User: How does a nanobody grip a site where greasy side chains and exposed strand backbone lie beside polar, charged loops? The target is the PRC barrel domain of ribosome maturation factor RimM from Clostridium botulinum.

Target sequence: EADTHYVVDLVGCMVYDSDNVELGKIFDVISTPSNDVYWIKEPKQLLIPVLKDIVLDINIDNKKIVIKPVRQW

Starting nanobody: QVQLVESGGGLVQAGGSLRLSCAASGRTDGIYAIGWFRQAPGKERESVAAILIRPDSTHYADSVKGRFTISRDNSKNTVYLQMNSLKPEDTAVYYCAAGDYRYVDEDDSYDYWGQGTQVTVSS

Folding the sequences together gives this model.
């Protein structure tokens, strides 16, 4: 509950991995039966499952999200 | 476990068309993307097209945009690659691949692979 965020606030946030690599902006949030998925469309399409061990930090005020590097998922 | 079976490959003259099919079976609830890759002799395997299971969003390599169309039949767990205006440089073994959350155009994002189907485009 405390970590719930509205889609409108997430779209447009820039996503970085924990090695400070810029991955792209959230284009949309996809609901699935198991978990939400952040969808980055550009520069490369990337699907990020919204799981505690993958999505490390969400800062709506600064429009910044930090994830675990993809190679470590 | 997921099994992928490609079909539809063959020999075609330049300018012609082929439709590849990829039938998925087994436990597919963890599969989020289906992609087509190809590998020509002496070259690295490359992404051709991919489709997201939800939503219906597609990705195409620049070399095939406007000529190839990926689509999905939800009722059959089958993904199709319609290949039009084929060129000799499209000659390759085409692989269907399935994976979960990662980069849709990178082969290491895909956990399950078919055996491949040969496409040969004669000039």
């Amino acid at each position: 509950e405390a970590d719930t965020h509205y889609v409108v606030d997430l779209v447009g946030c820039m996503v970085y991995d924990s090695d400070n690599v810029e991955l792209g902006k959230i284009f949309d949030v996809i609901s699935t039966p198991s978990n939400d998925v952040y969808w980055i469309k550009e520069p490369k399409q990337l699907l990020i499952p919204v799981l505690k061990d993958i999505v490390l930090d969400i800062n709506i005020d600064n429009k910044k999200i930090v994830i675990k590097p993809v190679r470590q998922w | 476990q997921v099994q992928l079976v490609e079909s539809g490959g063959g020999l075609v003259q330049a300018g012609g068309s082929l439709r590849l099919s990829c039938a998925a079976s087994g436990r597919t609830d963890g599969i989020y993307a289906i992609g087509w890759f190809r590998q020509a002799p002496g070259k690295e395997r490359e992404s051709v097209a991919a489709i997201l299971i939800r939503p219906d969003s597609t990705h195409y390599a620049d070399s095939v945009k406007g000529r190839f169309t990926i689509s999905r039949d939800n009722s059959k767990n089958t993904v199709y690659l319609q290949m039009n205006s084929l060129k000799p440089e499209d000659t390759a073994v085409y692989y269907c691949a399935a994976g979960d959350y990662r980069y849709v155009d990178e082969d290491d994002s895909y956990d399950y692979w078919g055996q491949g189907t040969q496409v040969t485009v004669s000039s």

Advisor: It has to cover the nonpolar surface while finding partners for the polar groups it takes out of water. Every structure and outcome here is computed, with no experiment to confirm it. Residues are numbered sequentially along each chain, not by an antibody scheme. Each variant is compared with the template, the best design so far, which at first is your starting nanobody.

User: Could you tell me whether arginine in place of the binder's Leu52 is likely to hurt the interaction?

Advisor: Yes, it is predicted to hurt badly. Leu52, in CDR2, rests against the target's Trp39 and Leu47. With arginine, no reliable binding arrangement emerges, so its contacts are unknown. A charge is probably costly to bury against these nonpolar side chains.

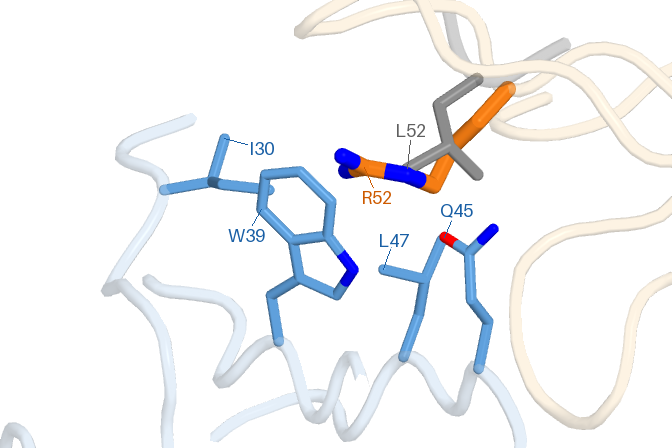
Arginine in place of binder Leu52 near target Trp39 and Leu47, with the old side chain gray, the new one orange and target residues blue. Here and below, any dashes link polar atoms that lie close in one sampled model; some don't hold up in repeat predictions, and the text doesn't count them.

User: What's the verdict on glutamine in place of Tyr103?

Advisor: Unfavourable, with much weaker predicted binding. Tyr103, in CDR3, lies against the target's Lys44, Leu46 and Val70, and the variant cannot be placed with confidence. A narrow, polar amide presumably cannot cover the surface that the broad ring does.

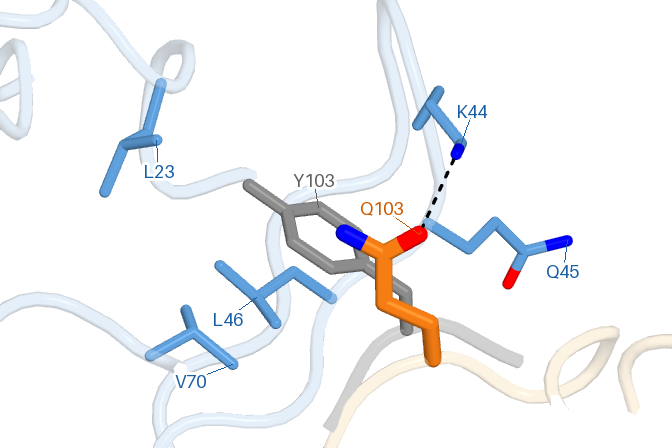
Glutamine in place of binder Tyr103, with target Lys44, Leu46 and Val70.

User: Is this binder improved by isoleucine in place of Glu106?

Advisor: It appears not; modelled binding worsens sharply. Glu106, in CDR3, touches the target's Lys44 and forms a salt bridge with it. Isoleucine cannot pair with a charge, which may explain the loss, although the variant's position on the target is uncertain.

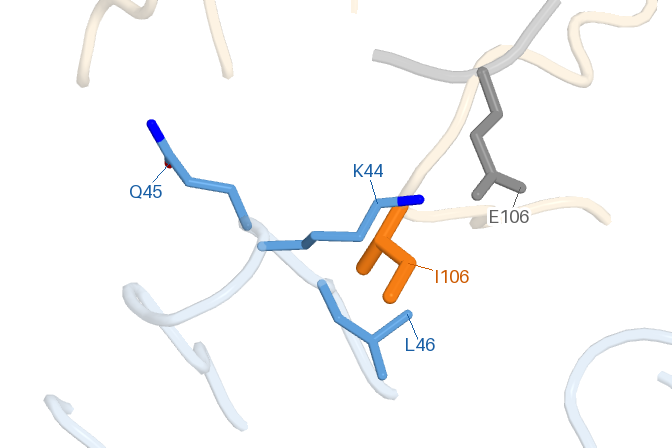
Isoleucine in place of binder Glu106, overlaid on the template's pose near target Lys44, Gln45 and Leu46.

User: Claim: the variant with isoleucine in place of Tyr103 and the template bind about equally. True or false?

Advisor: False; the variant is predicted to bind far worse. No dependable pose replaces the tyrosine's fit against the target's Lys44, Leu46 and Val70. Since both glutamine and isoleucine fall short, greasiness alone seems insufficient, and the ring's reach and flat shape probably matter.

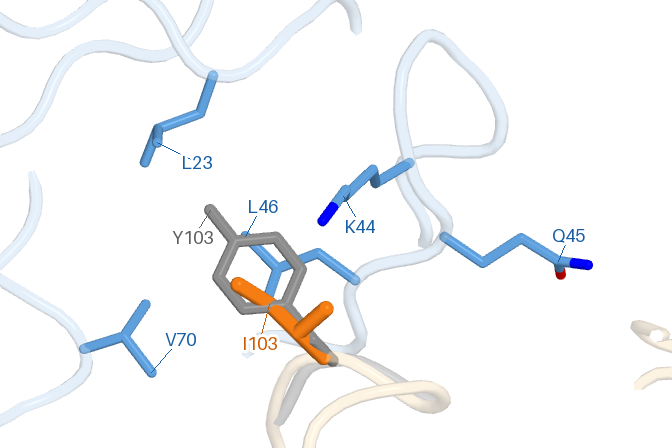
Isoleucine in place of binder Tyr103, with target Leu23, Lys44, Leu46 and Val70.

User: Is histidine in place of Leu52 likely to be harmful?

Advisor: Yes, likely harmful in the prediction, though less so than arginine. The leucine's packing on the target's Trp39 and Leu47 again gives way to an uncertain pose. Histidine is often uncharged, but its ring nitrogens still want hydrogen bonds, which this patch is probably poor at supplying.

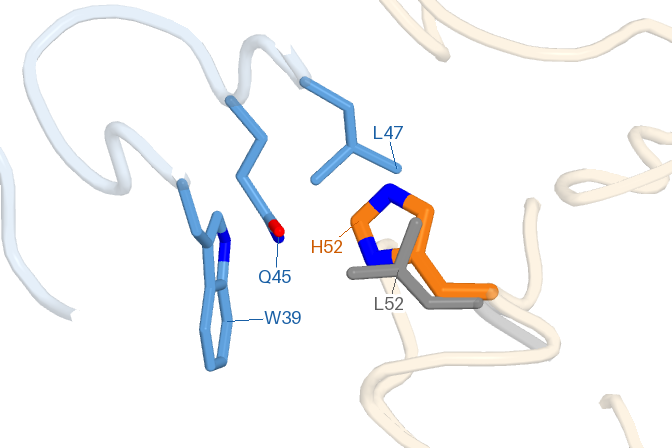
Histidine in place of binder Leu52, with target Trp39, Gln45 and Leu47.

User: Would tryptophan in place of Arg102 hurt the interaction?

Advisor: Yes, it is expected to hurt a great deal. Arg102, in CDR3, makes a backbone-to-backbone hydrogen bond with the target's Leu47 and leans on the target's Val70 and Trp73. The variant has no trustworthy placement. A rigid double ring may not fit where a flexible chain does, and could pull the backbone away from its partner.

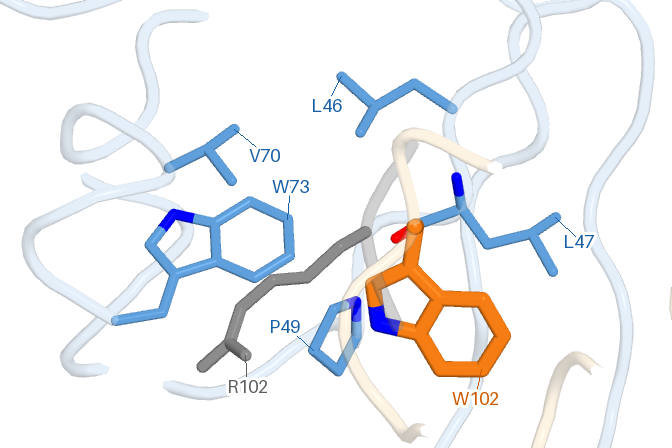
Tryptophan in place of binder Arg102, with target Leu47, Val70 and Trp73.

User: What's the verdict on phenylalanine in place of Val104?

Advisor: Unfavourable, with weaker computed binding. Val104, also in CDR3, pairs its backbone with that of the target's Gln45 and packs against Gln45 and Leu47. With phenylalanine the pose is unresolved. The ring may be too bulky for a spot where the two backbones come so close.

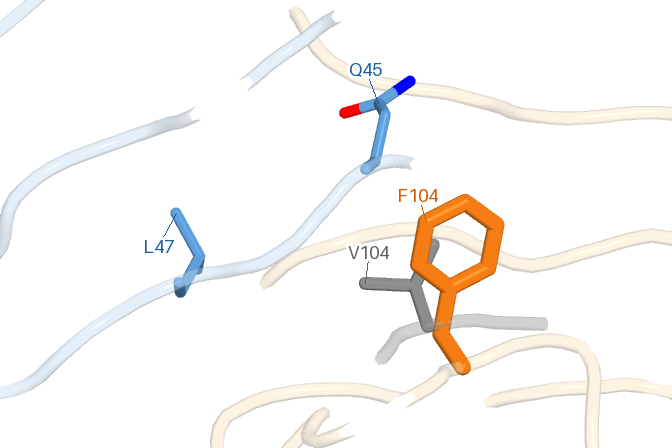
Phenylalanine in place of binder Val104, with target Gln45 and Leu47.

User: Is the binder improved by valine in place of Ala33?

Advisor: It appears so, and the predicted gain is large. Ala33, in CDR1, has no consistent contact with the target, whereas valine just reaches the target's Leu47. The binder's Glu106 meanwhile stops packing against Lys44 but keeps its salt bridge. So light a new contact hardly explains the gain; the branched side chain may also steady the binder's loops. This variant becomes the template.

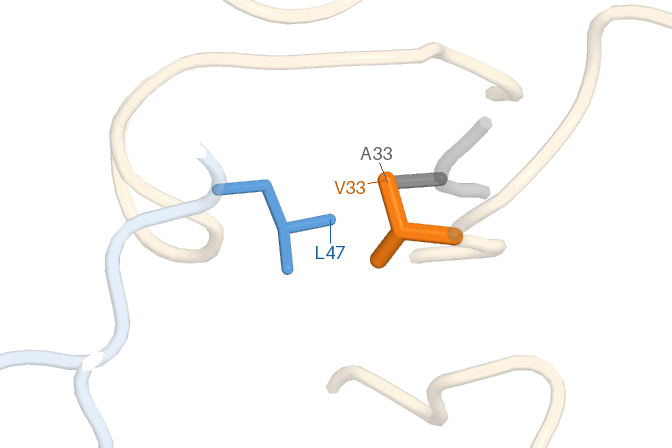
Valine in place of binder Ala33, with target Leu47.

User: Claim: the variant with valine in place of Pro55 binds about as well as this template. True or false?

Advisor: False; the variant is modelled to bind better. Pro55, in CDR2, makes no lasting contact, but valine settles against the target's Ile30 and Trp39. The binder's neighbouring Arg54 also gains packing on the target's Thr32. Covering more of the nonpolar patch plausibly helps, and removing proline may let the loop adjust. The swap joins Val33 in the template.

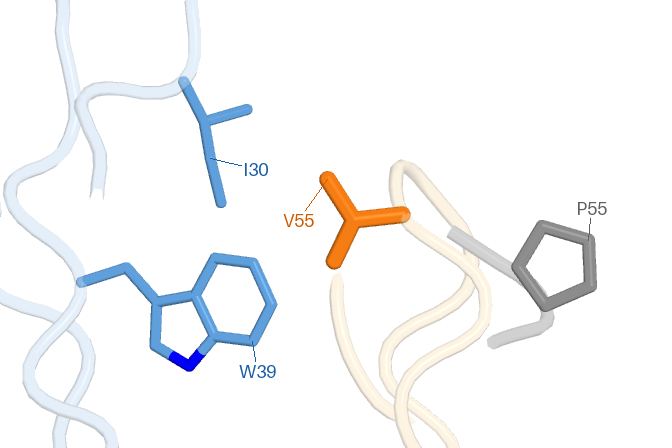
Valine in place of binder Pro55 near target Ile30 and Trp39, with the earlier binder overlaid on the variant's pose.

User: Is asparagine in place of the binder's Tyr32 likely to be harmful?

Advisor: No, it is predicted to be beneficial. In the current template this CDR1 tyrosine packs against the target's Thr32 and hydrogen-bonds to it. Asparagine only grazes the target's Thr32, Val37 and Leu47. Elsewhere, the binder's Arg102 gains a hydrogen bond to the backbone of the target's Trp73, and its Val104 regains packing on Leu47. The smaller residue perhaps lets CDR3 seat more closely. Asn32 is carried forward too.

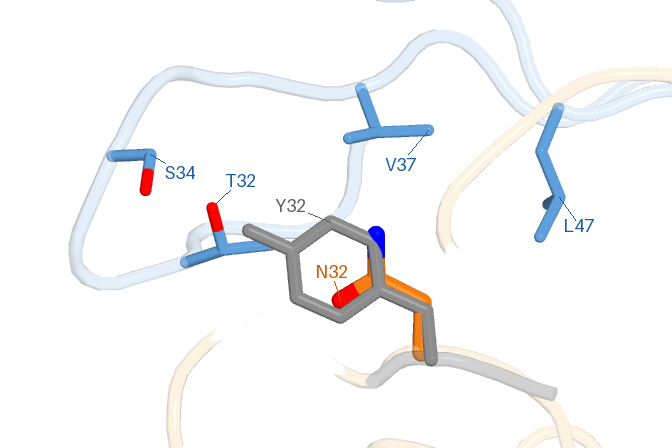
Asparagine in place of binder Tyr32, with target Thr32, Val37 and Leu47.

User: Could you tell me whether serine in place of Asp105 is likely to hurt?

Advisor: No, the predicted interaction stays about the same. Asp105, in CDR3, forms a salt bridge with the target's Lys44, which serine merely brushes. The binder's Arg102 loses its hydrogen bond to Trp73, while its Glu106 packs against Lys44 again. That neighbouring acid may be enough to satisfy the lysine. The template keeps Asp105.

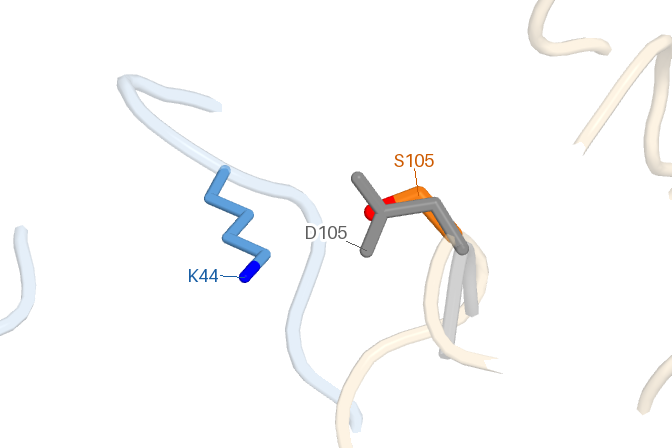
Serine in place of binder Asp105, with target Lys44.

User: What's the verdict on leucine in place of Val104?

Advisor: Neutral; computed binding is essentially unchanged. Like valine, leucine keeps the backbone pairing with the target's Gln45 and the packing on Gln45 and Leu47. Two other hydrogen bonds drop out, from the binder's Thr58 backbone to Gln45 and from its Arg102 to Trp73. The site seems to accept a modest aliphatic side chain more readily than phenylalanine, though that was tested on an earlier template. Val104 stays.

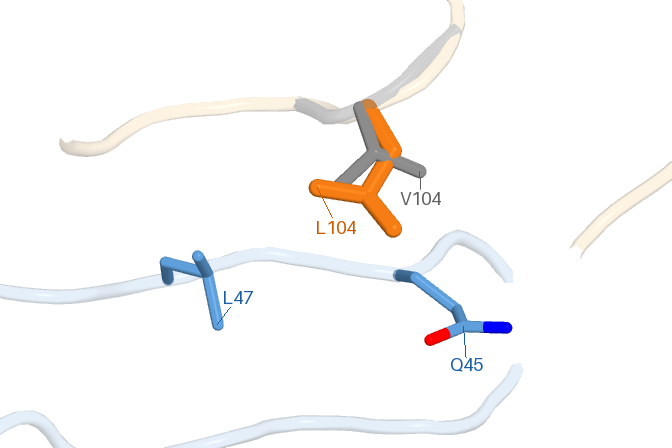
Leucine in place of binder Val104, with target Gln45 and Leu47.

User: Is the binder improved by glutamate in place of Asp108?

Advisor: It appears not; the prediction hardly changes. Neither acid makes steady contact with the target from this CDR3 position, so lengthening the side chain while keeping its charge presumably has little to act on. The template is unchanged.

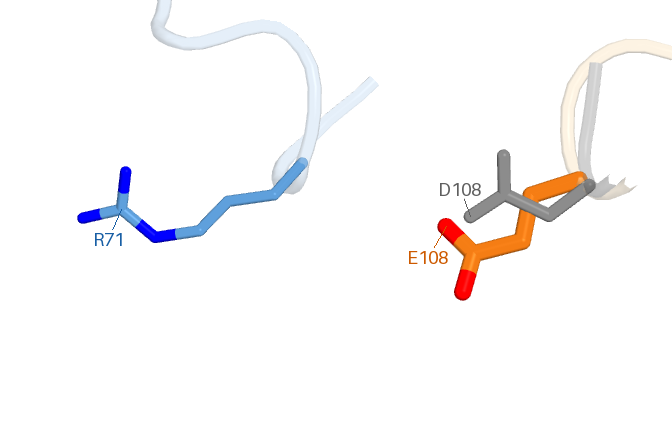
Glutamate in place of binder Asp108, with target Arg71.

User: Claim: the variant with phenylalanine in place of Leu52 and the template bind about equally. True or false?

Advisor: True, about equally in the prediction. Phenylalanine keeps the leucine's contacts with the target's Trp39 and Leu47 and adds Gln45, without a clear benefit. Set beside arginine and histidine, both tried on the starting design, this suggests that nonpolar character matters more here than exact shape. Leu52 remains.

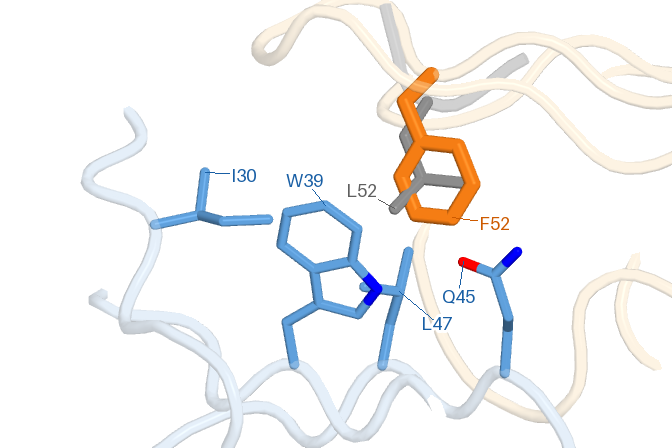
Phenylalanine in place of binder Leu52, with target Trp39, Gln45 and Leu47.

User: Is arginine in place of Tyr103 likely to be harmful?

Advisor: Yes, the expected harm is large. Arginine still lies along the target's Lys44 and Leu46, and hydrogen-bonds to the Lys44 backbone, but it gives up Val70 and brings a positive charge close to the lysine's. The binder's Val104 loses both its backbone pairing with Gln45 and its packing on Leu47, and Thr58 loses its bond to Gln45. Repulsion probably compounds the absence of the ring, a loss shared by all three replacements here. Tyr103 stays.

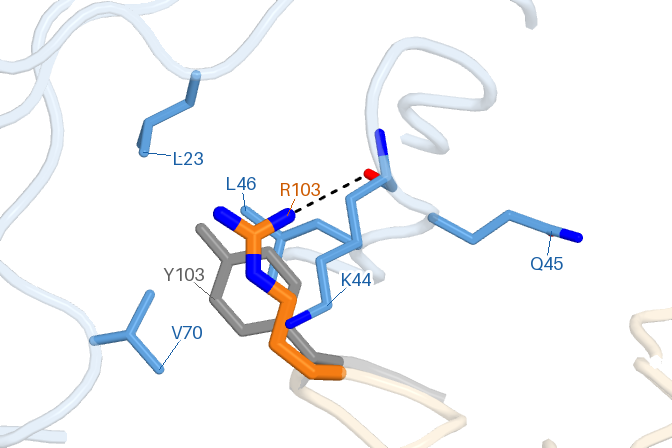
Arginine in place of binder Tyr103, with target Lys44, Gln45, Leu46 and Val70.

User: Would tyrosine in place of Thr58 hurt the interaction?

Advisor: No, modelled binding stays much the same. This CDR2 residue hydrogen-bonds to the target's Gln45 through its backbone, and tyrosine does likewise, which probably explains the tolerance. The binder's Ser57 gains a hydrogen bond to Gln45 with no evident benefit. The template keeps Thr58.

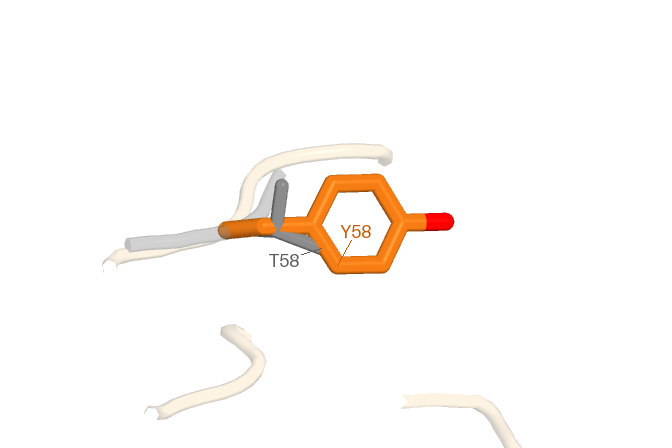
Tyrosine in place of binder Thr58, with no target residue near enough to draw.

User: Which design comes out best overall?

Advisor: The one with valine in place of Ala33, valine in place of Pro55 and asparagine in place of Tyr32. It is predicted to bind far better than the starting nanobody, with a confidently modelled interface.

Final sequence: QVQLVESGGGLVQAGGSLRLSCAASGRTDGINVIGWFRQAPGKERESVAAILIRVDSTHYADSVKGRFTISRDNSKNTVYLQMNSLKPEDTAVYYCAAGDYRYVDEDDSYDYWGQGTQVTVSS

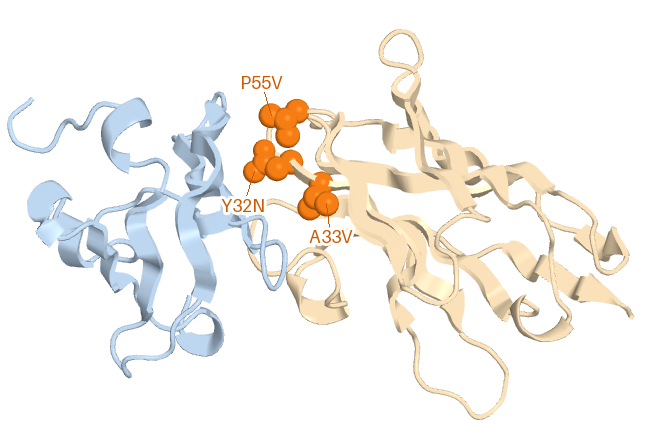
The whole final complex, with the target pale blue, the binder pale orange and the side chains that differ from the start as orange spheres.

User: What does this target want from a binder?

Advisor: The predictions favor a CDR3 that runs along the target's strand, with binder positions 102 and 104 pairing backbone to backbone with Leu47 and Gln45. They favor arginine over tryptophan at 102, tyrosine at 103 against the target's Lys44, Leu46 and Val70, and valine or leucine at 104. An acid at 106 facing Lys44 appears important, while the one at 105 seems dispensable. The binder's Tyr101 also contacts the target's Asn35, Val37, Pro49 and Trp73, but no swap tests it.

Over the target's Ile30, Trp39 and Leu47, the predictions favor nonpolar cover: leucine or phenylalanine at binder position 52, and valine at 33 and 55. At 32 they prefer the smaller asparagine to tyrosine, while the swaps at 58 and 108 make little difference. They argue against polar or charged side chains at 52, bulky rings at 102 and 104, a hydrophobic replacement for Glu106, and giving up the ring at 103, including for a positive charge beside the target's Lys44.